Student: The target is a bacterial methyltransferase family protein.

Target sequence: MTNSTLNFEHSAQYWDDRYRLQGNSGAGSYGCLADFKAETINRFVDEKNIQSVIEFGCGDGNQLSLSRYPRYTGFDVSEYALQRCINRFASDPTKDFYHVNKWDRQQADLTLSLDVLYHLIEESVFEKYMETLFAAAKKFVIIYSSNDEQLNHLLSGHVKHVRHRKFTDWIISNMADKWGFHDLIPNQYPFDIHDQINTSFADFYIFHRME

Starting minibinder: MREARREVLERIRRALRFLARRSPFPSEVDRFFEELREASASGRPESIIEIAERLIDFLRREADSSDNSFFPLILKSLEYALSKFERARRRARR

Computed backbone of the complex, before any changes:
């Protein structure tokens, strides 16, 4: 079951509980980290004349509030996060939000995965998420994530909702017949264990669809 | 044909920017950048295609002997752009 196998049983329960208890999407969706992501993606959307965007993992909507998309659809596993987004953007007809189980092969020019991959603990959840992310994209995929499994050792194994992977290996093995490398954009705030709020281990990885 | 050639040029630039940031081949990358500058200065657009072919050959050699996971994806993007140029060139000859 393609859409229902975006099942985030343990991962999804963690995030749904976090939003239910009035938590947020985390430091990466606020401050300078959010500003950098928005500036970079907004520039890409303008330069490539992107007309439609789908995001898998839209969170509480703070990152999205900084964005300029002609048309946007956000998918998430948390009903609480979705309700926050629906409320926040209630007067904006360019934005829609759905639970991931409502994805039924809709496509957009660009799909986004921003700070999501290292939260997909279960291997089957990760693989289904990646398949969906690329299947929903007509032209480009943007991933903002770590790409180094050694970070699991450096950042302590006590963070149960985080698992770093070298996700590009998966892309090479599964998507290289139709997808190519477009760009890598290093983040402006390289990770510093002593300032985890204002720094990140993620970079932008951009892939283009080959016809 | 001009559009297809511009795409090849753009893929060369993106590949070289990545290689400059992430590869252990600074001398080779610098040489490719210099060739690209010379091709632009000379106004000989066929030089862009020759640079792409040499860059493809370089990436093929190093993809097999390197743990650089991006080389196969970069190679596919360059090959795709070059094949589009070749198809456009064949149509223009008719």
């Amino acid at each position: 079951m393609t859409n229902s196998t975006l099942n985030f049983e343990h991962s999804a329960q963690y995030w749904d509980d976090r939003y239910r208890l009035q938590g947020n999407s985390g430091a990466g969706s606020y401050g300078c980290l959010a500003d950098f992501k928005a500036e970079t993606i907004n520039r890409f959307v303008d330069e490539k004349n992107i007309q439609s965007v789908i995001e898998f993992g839209c969170g509480d909507g703070n990152q999205l509030s900084l964005s300029r998309y002609p048309r946007y659809t956000g998918f998430d596993v948390s009903e609480y996060a979705l309700q926050r987004c629906i409320n926040r953007f209630a007067s904006d007809p360019t934005k829609d939000f759905y639970h991931v189980n409502k994805w039924d092969r809709q496509q957009a020019d660009l799909t986004l995965s921003l700070d999501v991959l290292y939260h997909l603990i279960e291997e089957s959840v990760f693989e289904k998420y990646m398949e969906t992310l690329f299947a929903a994209a007509k032209k480009f995929v943007i991933i903002y994530s770590s790409n180094d499994e050694q970070l699991n050792h450096l950042l302590s194994g006590h963070v149960k909702h985080v698992r770093h992977r070298k996700f590009t290996d998966w892309i090479i093995s599964n998507m290289a017949d139709k997808w190519g490398f477009h760009d890598l954009i290093p983040n402006q705030y390289p990770f510093d264990i002593h300032d985890q709020i204002n720094t990140s281990f993620a970079d932008f990885y951009i892939f283009h669809r080959m016809e | 044909m001009r559009e297809a050639r511009r795409e090849v040029l753009e893929r060369i630039r993106r590949a070289l920017r990545f290689l400059a940031r992430r590869s252990p081949f600074p001398s080779e990358v610098d040489r490719f950048f210099e060739e690209l500058r010379e091709a632009s200065a000379s106004g000989r657009p066929e030089s862009i295609i020759e640079i792409a072919e040499r860059l493809i050959d370089f990436l093929r050699r190093e993809a097999d002997s390197s743990d650089n996971s991006f080389f196969p994806l970069i190679l596919k993007s360059l090959e795709y752009a070059l094949s589009k140029f070749e198809r456009a060139r064949r149509r223009a000859r008719r």

Tutor: Every structure and outcome here is computed, and none rests on a binding measurement.

Student: The first candidate is L73F. What does the binder's Leu73 touch, and how does the substitution fare?

Tutor: Leu73, on helix 4, rests against the target's Ile171, Ile172, Ala176, Phe181 and Phe207, and makes a backbone hydrogen bond with Phe181. L73F is predicted to weaken binding sharply. The ring keeps those neighbours and reaches Trp179 and Gly180, but the backbone bond disappears. Phenylalanine is probably too bulky to sit properly in this hydrophobic patch.

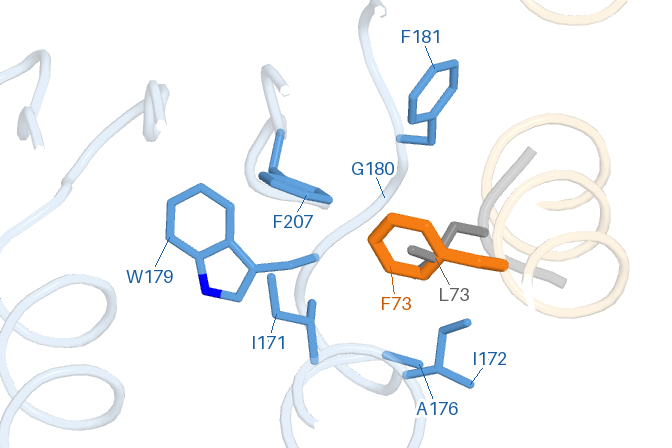
L73F beside target Ile171, Ile172, Phe181 and Phe207, with the old side chain gray, the new one orange and target residues blue. In every panel, a dashed line is a polar contact in that particular model; the text follows the consensus of the predictions, so the two can differ.

Student: What about S77T, one turn along that helix?

Tutor: Ser77 hydrogen-bonds to the target's Phe181 backbone and to His208, which it also lies against. The modelled interface deteriorates greatly. Threonine keeps the bond to Phe181 but loses His208 altogether. Its extra methyl group may leave too little room to position the hydroxyl. The starting design remains the current lead.

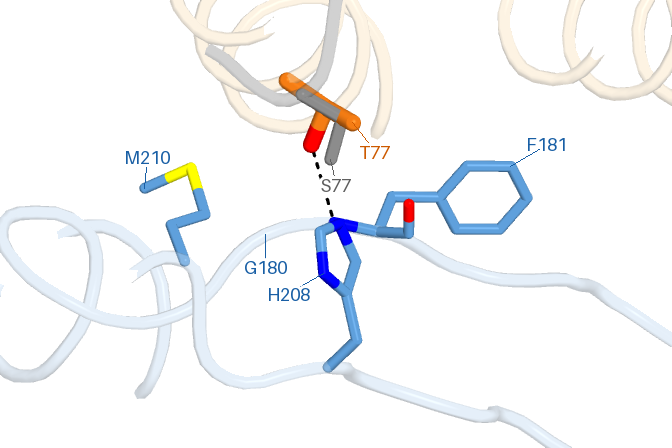
S77T with target Gly180, Phe181, His208 and Met210.

Student: Suppose R11W, L73Y and K76F come together?

Tutor: Besides Leu73, that replaces Arg11 on helix 1, which hydrogen-bonds to target His182 and leans on His208, and Lys76, which touches target Ala176 and Met210. This candidate is expected to be a much weaker binder, and it has no reliable docked position. Three aromatic rings may crowd the interface, though the blame cannot be divided among them.

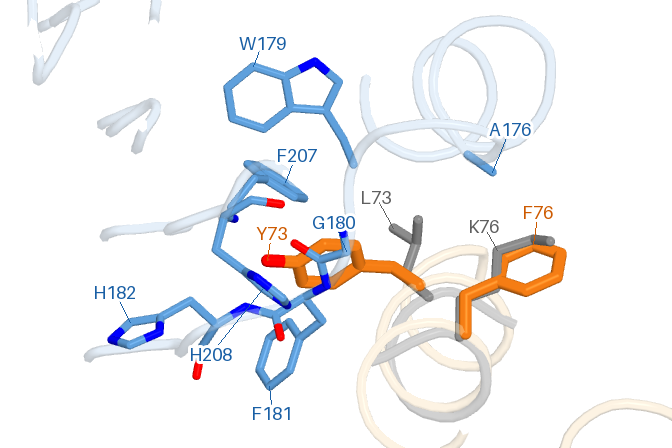
L73Y and K76F, laid onto the earlier design's pose, near target Ala176, Trp179, Phe181 and Phe207.

Student: And F18L, R22K and S69L?

Tutor: On helix 1, Phe18 covers target Phe181 and Leu184, while Arg22 touches Leu184 and forms a salt bridge with Asp203. Ser69, in a loop, hydrogen-bonds to target Thr168. Together the substitutions are predicted to weaken binding severely, leaving the placement uncertain. A smaller hydrophobic surface, a shorter cation or the missing hydroxyl could each contribute.

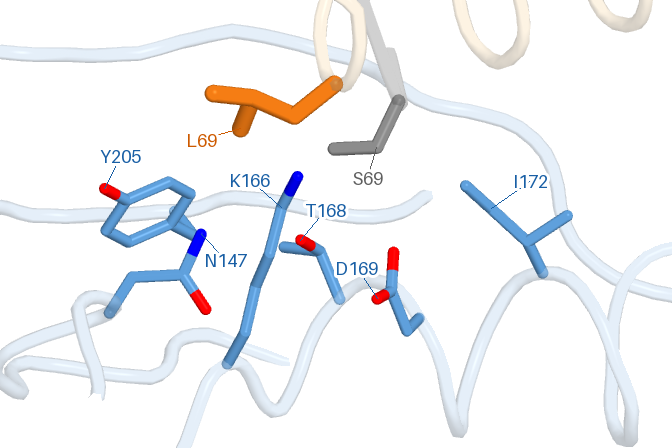
S69L near target Lys166, Thr168, Asp169 and Ile172.

Student: What happens with R17T?

Tutor: Arg17, on helix 1, only grazes the target's Asp183. Predicted binding is about unchanged, so the current lead stays. Threonine makes no lasting contact, while the binder's Arg21 gains a salt bridge to Asp183, perhaps making up for the little that Arg17 supplies.

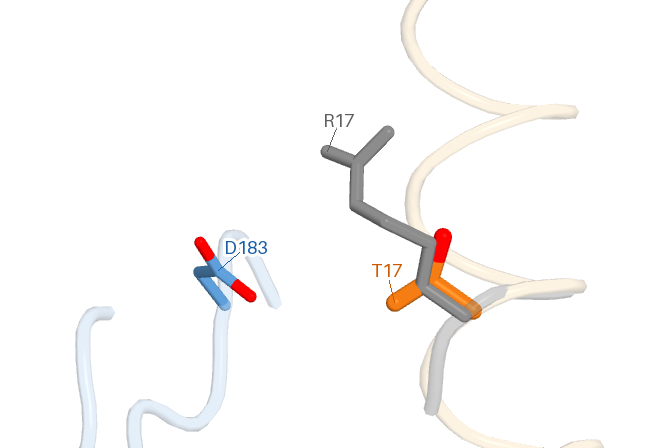
R17T with target Asp183.

Student: How does the combination of F18T, L73Y and Y80R do?

Tutor: Phe18 and Leu73 both contact target Phe181. Tyr80, on helix 4, lies against target Met210 and hydrogen-bonds to the backbone of Glu211. The modelled interface deteriorates badly, and no dependable binding arrangement emerges. Less hydrophobic cover at 18 and more bulk at 73 are plausible causes, but neither is separated from the change at 80.

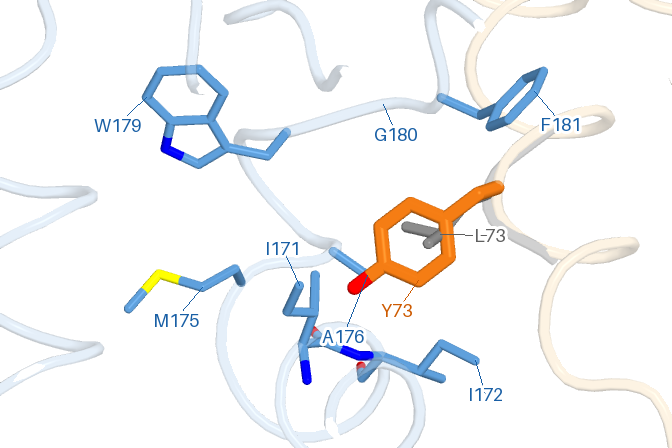
L73Y, laid onto the earlier design's pose, among target Ile171, Ile172, Ala176 and Phe181.

Student: Next are R22Q, L73N and S77G.

Tutor: The original residues provide the salt bridge to target Asp203, the hydrophobic contacts around Phe181, and the hydrogen bonds to Phe181 and His208. A far weaker binder is expected, with no trustworthy pose. Glutamine lacks the charge, asparagine is polar, and glycine has no hydroxyl and tends to destabilize helices, so several things may go wrong at once.

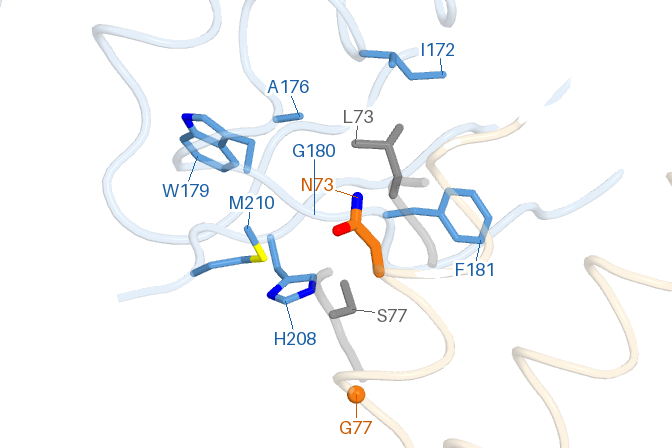
L73N and S77G near target Ile172, Ala176, Phe181 and His208.

Student: What does S77Y do on its own?

Tutor: Ser77 sits close to the target's strands, bonding to Phe181 and His208. Tyrosine there is predicted to weaken binding drastically, and the binder cannot be placed with confidence. It still has a hydroxyl, but at the far end of a large ring. Taken with threonine, this suggests a tight space suited to a small polar side chain.

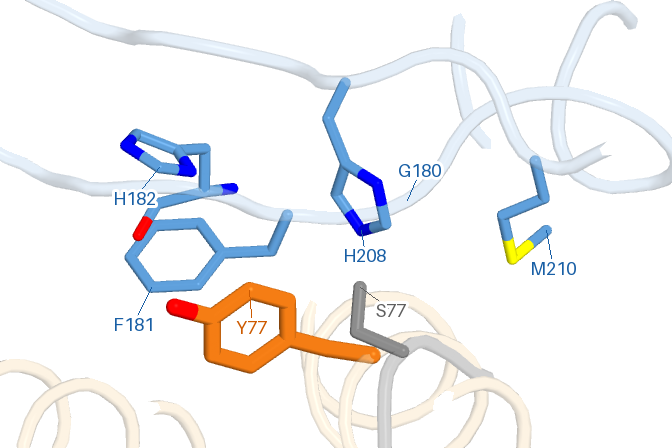
S77Y, laid onto the earlier design's pose, beside target Phe181, His182 and His208.

Student: And I74M with K76T and S77Q?

Tutor: All are on helix 4. Ile74 touches target Phe181, Lys76 meets Ala176 and Met210, and Ser77 bonds to Phe181 and His208. Here the modelled interface deteriorates markedly, with no credible docking. Glutamine fits the pattern of larger residues faring poorly at 77, although the other substitutions may share responsibility.

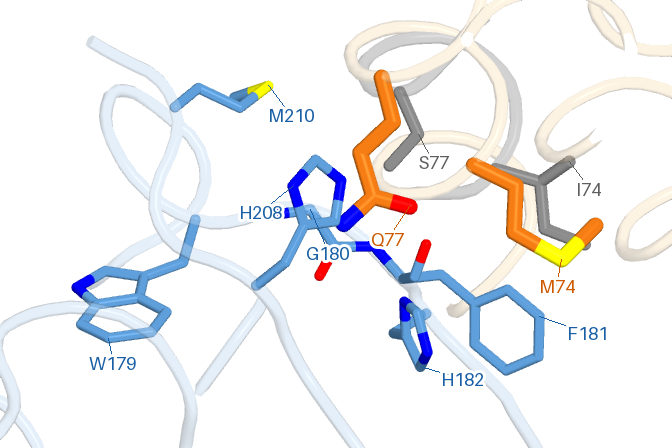
S77Q and I74M, laid onto the earlier design's pose, near target Gly180, Phe181 and His208.

Student: What about F70M?

Tutor: Phe70, near the start of helix 4, nestles against the target's Thr168, Phe181, Tyr205 and Phe207. F70M is predicted to strengthen binding, and this candidate becomes the current lead. Methionine keeps Thr168 and Phe181 but gives up Tyr205 and Phe207, while the binder's Ser69 gains a hydrogen bond to target Asp169. A flexible hydrophobic chain may let the neighbouring loop settle better than a rigid ring does.

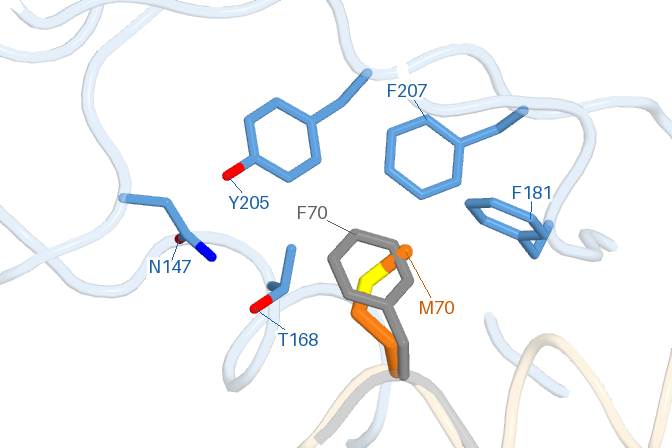
F70M with target Thr168, Phe181, Tyr205 and Phe207.

Student: With Met70 in place, what does S69A do?

Tutor: Ser69 now touches and hydrogen-bonds to both Thr168 and Asp169 of the target. The candidate is expected to bind about as well as the current lead, which is kept. Alanine loses those bonds and rests on Thr168 and Ile172. Either the hydroxyl contributes little or the nonpolar contact compensates, so the bond to Asp169 is unlikely to be the whole explanation for F70M.

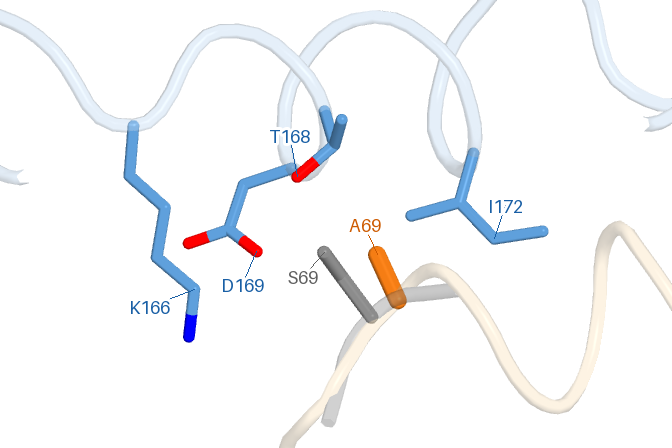
S69A near target Thr168, Asp169 and Ile172.

Student: How about R11K, F18W and L73F together?

Tutor: In the current lead, Arg11 hydrogen-bonds to target His182 and His208, Phe18 covers Phe181 and Leu184, and Leu73 fills its hydrophobic patch. These substitutions are predicted to weaken binding greatly, and no convincing pose remains. L73F is very costly by itself in the starting design and may be enough here, so little can be concluded about the other two.

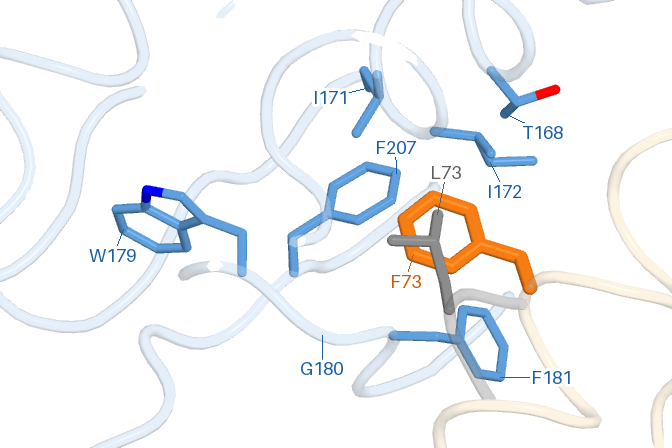
L73F among target Ile171, Ile172, Phe181 and Phe207.

Student: What if the only substitution is R11I?

Tutor: That replaces the arginine bonded to the target's His182 and His208. The modelled interface neither improves nor deteriorates appreciably, and Arg11 is retained. Isoleucine loses both histidines and just brushes target Phe181. The binder's Arg14 gains contact with Phe181, but Phe18 loses its own, and Leu73 loses its backbone bond. Rearrangement may offset these losses, and Arg11 seems less essential than its contacts imply.

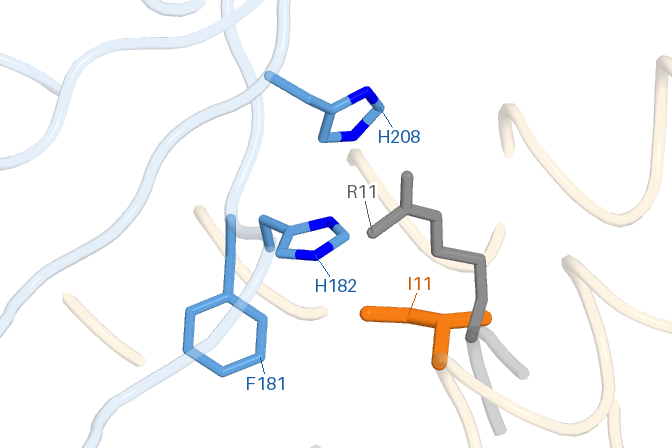
R11I with target Phe181, His182 and His208.

Student: Then there are E38D, S47D and S69E.

Tutor: Glu38 on helix 2 and Ser47 on helix 3 have no persistent contact with the target, whereas Ser69 bonds to its Thr168 and Asp169. Predicted binding stays much the same, as does the current lead. Both aspartates remain clear of the target, and the glutamate only skims Thr168, Asp169 and Ile172. The binder's Arg21 picks up a salt bridge to Asp183. Position 69 again looks tolerant.

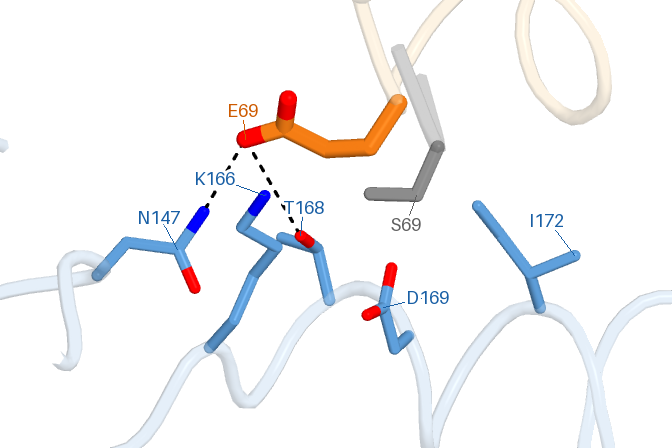
S69E near target Lys166, Thr168, Asp169 and Ile172.

Student: What comes of E10D, A63I and Y80H?

Tutor: Glu10 on helix 1 and Ala63 on helix 3 do not regularly touch the target. Tyr80 lies against its Met210 and Glu211 and bonds to the Glu211 backbone. This candidate is expected to be a stronger binder and takes over as the current lead. His80 keeps both neighbours without the hydrogen bond, and Asp10 and Ile63 stay off the interface. Elsewhere, Arg14 gains a hydrogen bond to target His182, and Met70 reaches Phe207. A smaller ring at 80 may seat better, but the other substitutions could act through the binder's fold, so none earns sole credit.

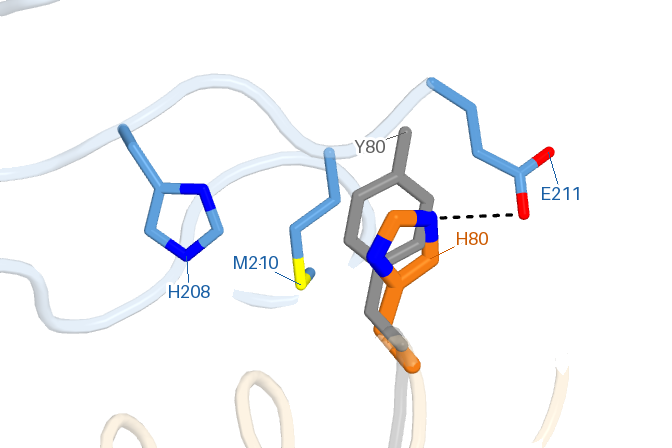
Y80H beside target His208, Met210 and Glu211.

Student: And A15S, S47Q and L73F on that design?

Tutor: Ala15, on helix 1, and Ser47 have no stable target contacts, while Leu73 still sits among Ile171, Ile172, Phe181 and their neighbours. The modelled interface deteriorates steeply, and the binder's position becomes unreliable. Given its effect alone, L73F is the likeliest cause, though the other two could disturb the fold.

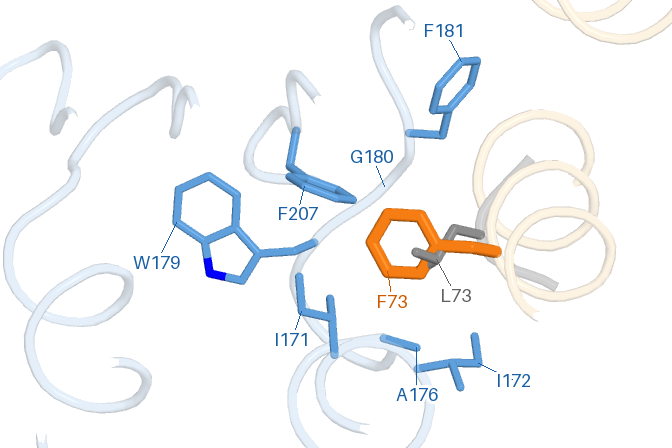
L73F near target Ile171, Ile172, Ala176, Phe181 and Phe207.

Student: Which design is best overall?

Tutor: The one carrying F70M together with E10D, A63I and Y80H. It is expected to be a much stronger binder than the starting design, and its interface is predicted with confidence.

Final sequence: MREARREVLDRIRRALRFLARRSPFPSEVDRFFEELREASASGRPESIIEIAERLIDFLRREIDSSDNSMFPLILKSLEHALSKFERARRRARR

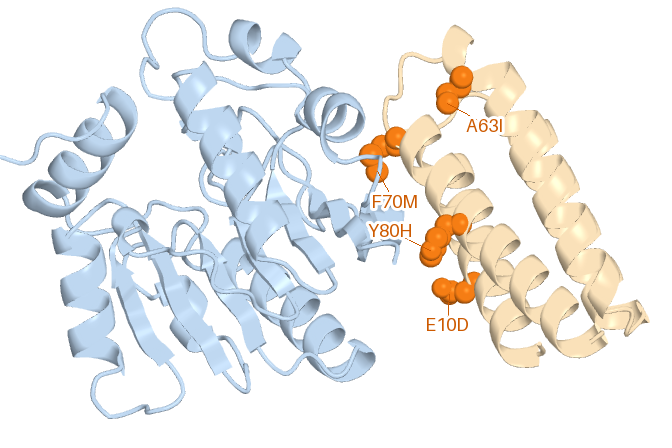
The whole final complex, with the target pale blue, the binder pale orange and the side chains that differ from the start as orange spheres.

Student: So what does this target want from a binder?

Tutor: The predictions favor a closely fitted hydrophobic cluster around the target's Phe181, supplied by the binder's Phe18, Met70, Leu73 and Ile74. Leucine suits position 73, and flexible methionine beats phenylalanine at 70, where in the final model it touches Tyr205 and Phe207 too. Position 77 calls for a small serine that bonds to both the Phe181 backbone and His208.

Around that core, the final model has Arg14 and Arg17 paired with target Asp183, Arg22 with Asp203, and Asp67 with Lys166. Lys76 and His80 lie against target Met210. The individual worth of most of these contacts, like that of Phe18 and Ile74, is untested. Positions 11, 17 and 69 accept quite different side chains with little predicted effect. The clearest things to avoid are an aromatic ring at 73 and anything larger than serine at 77.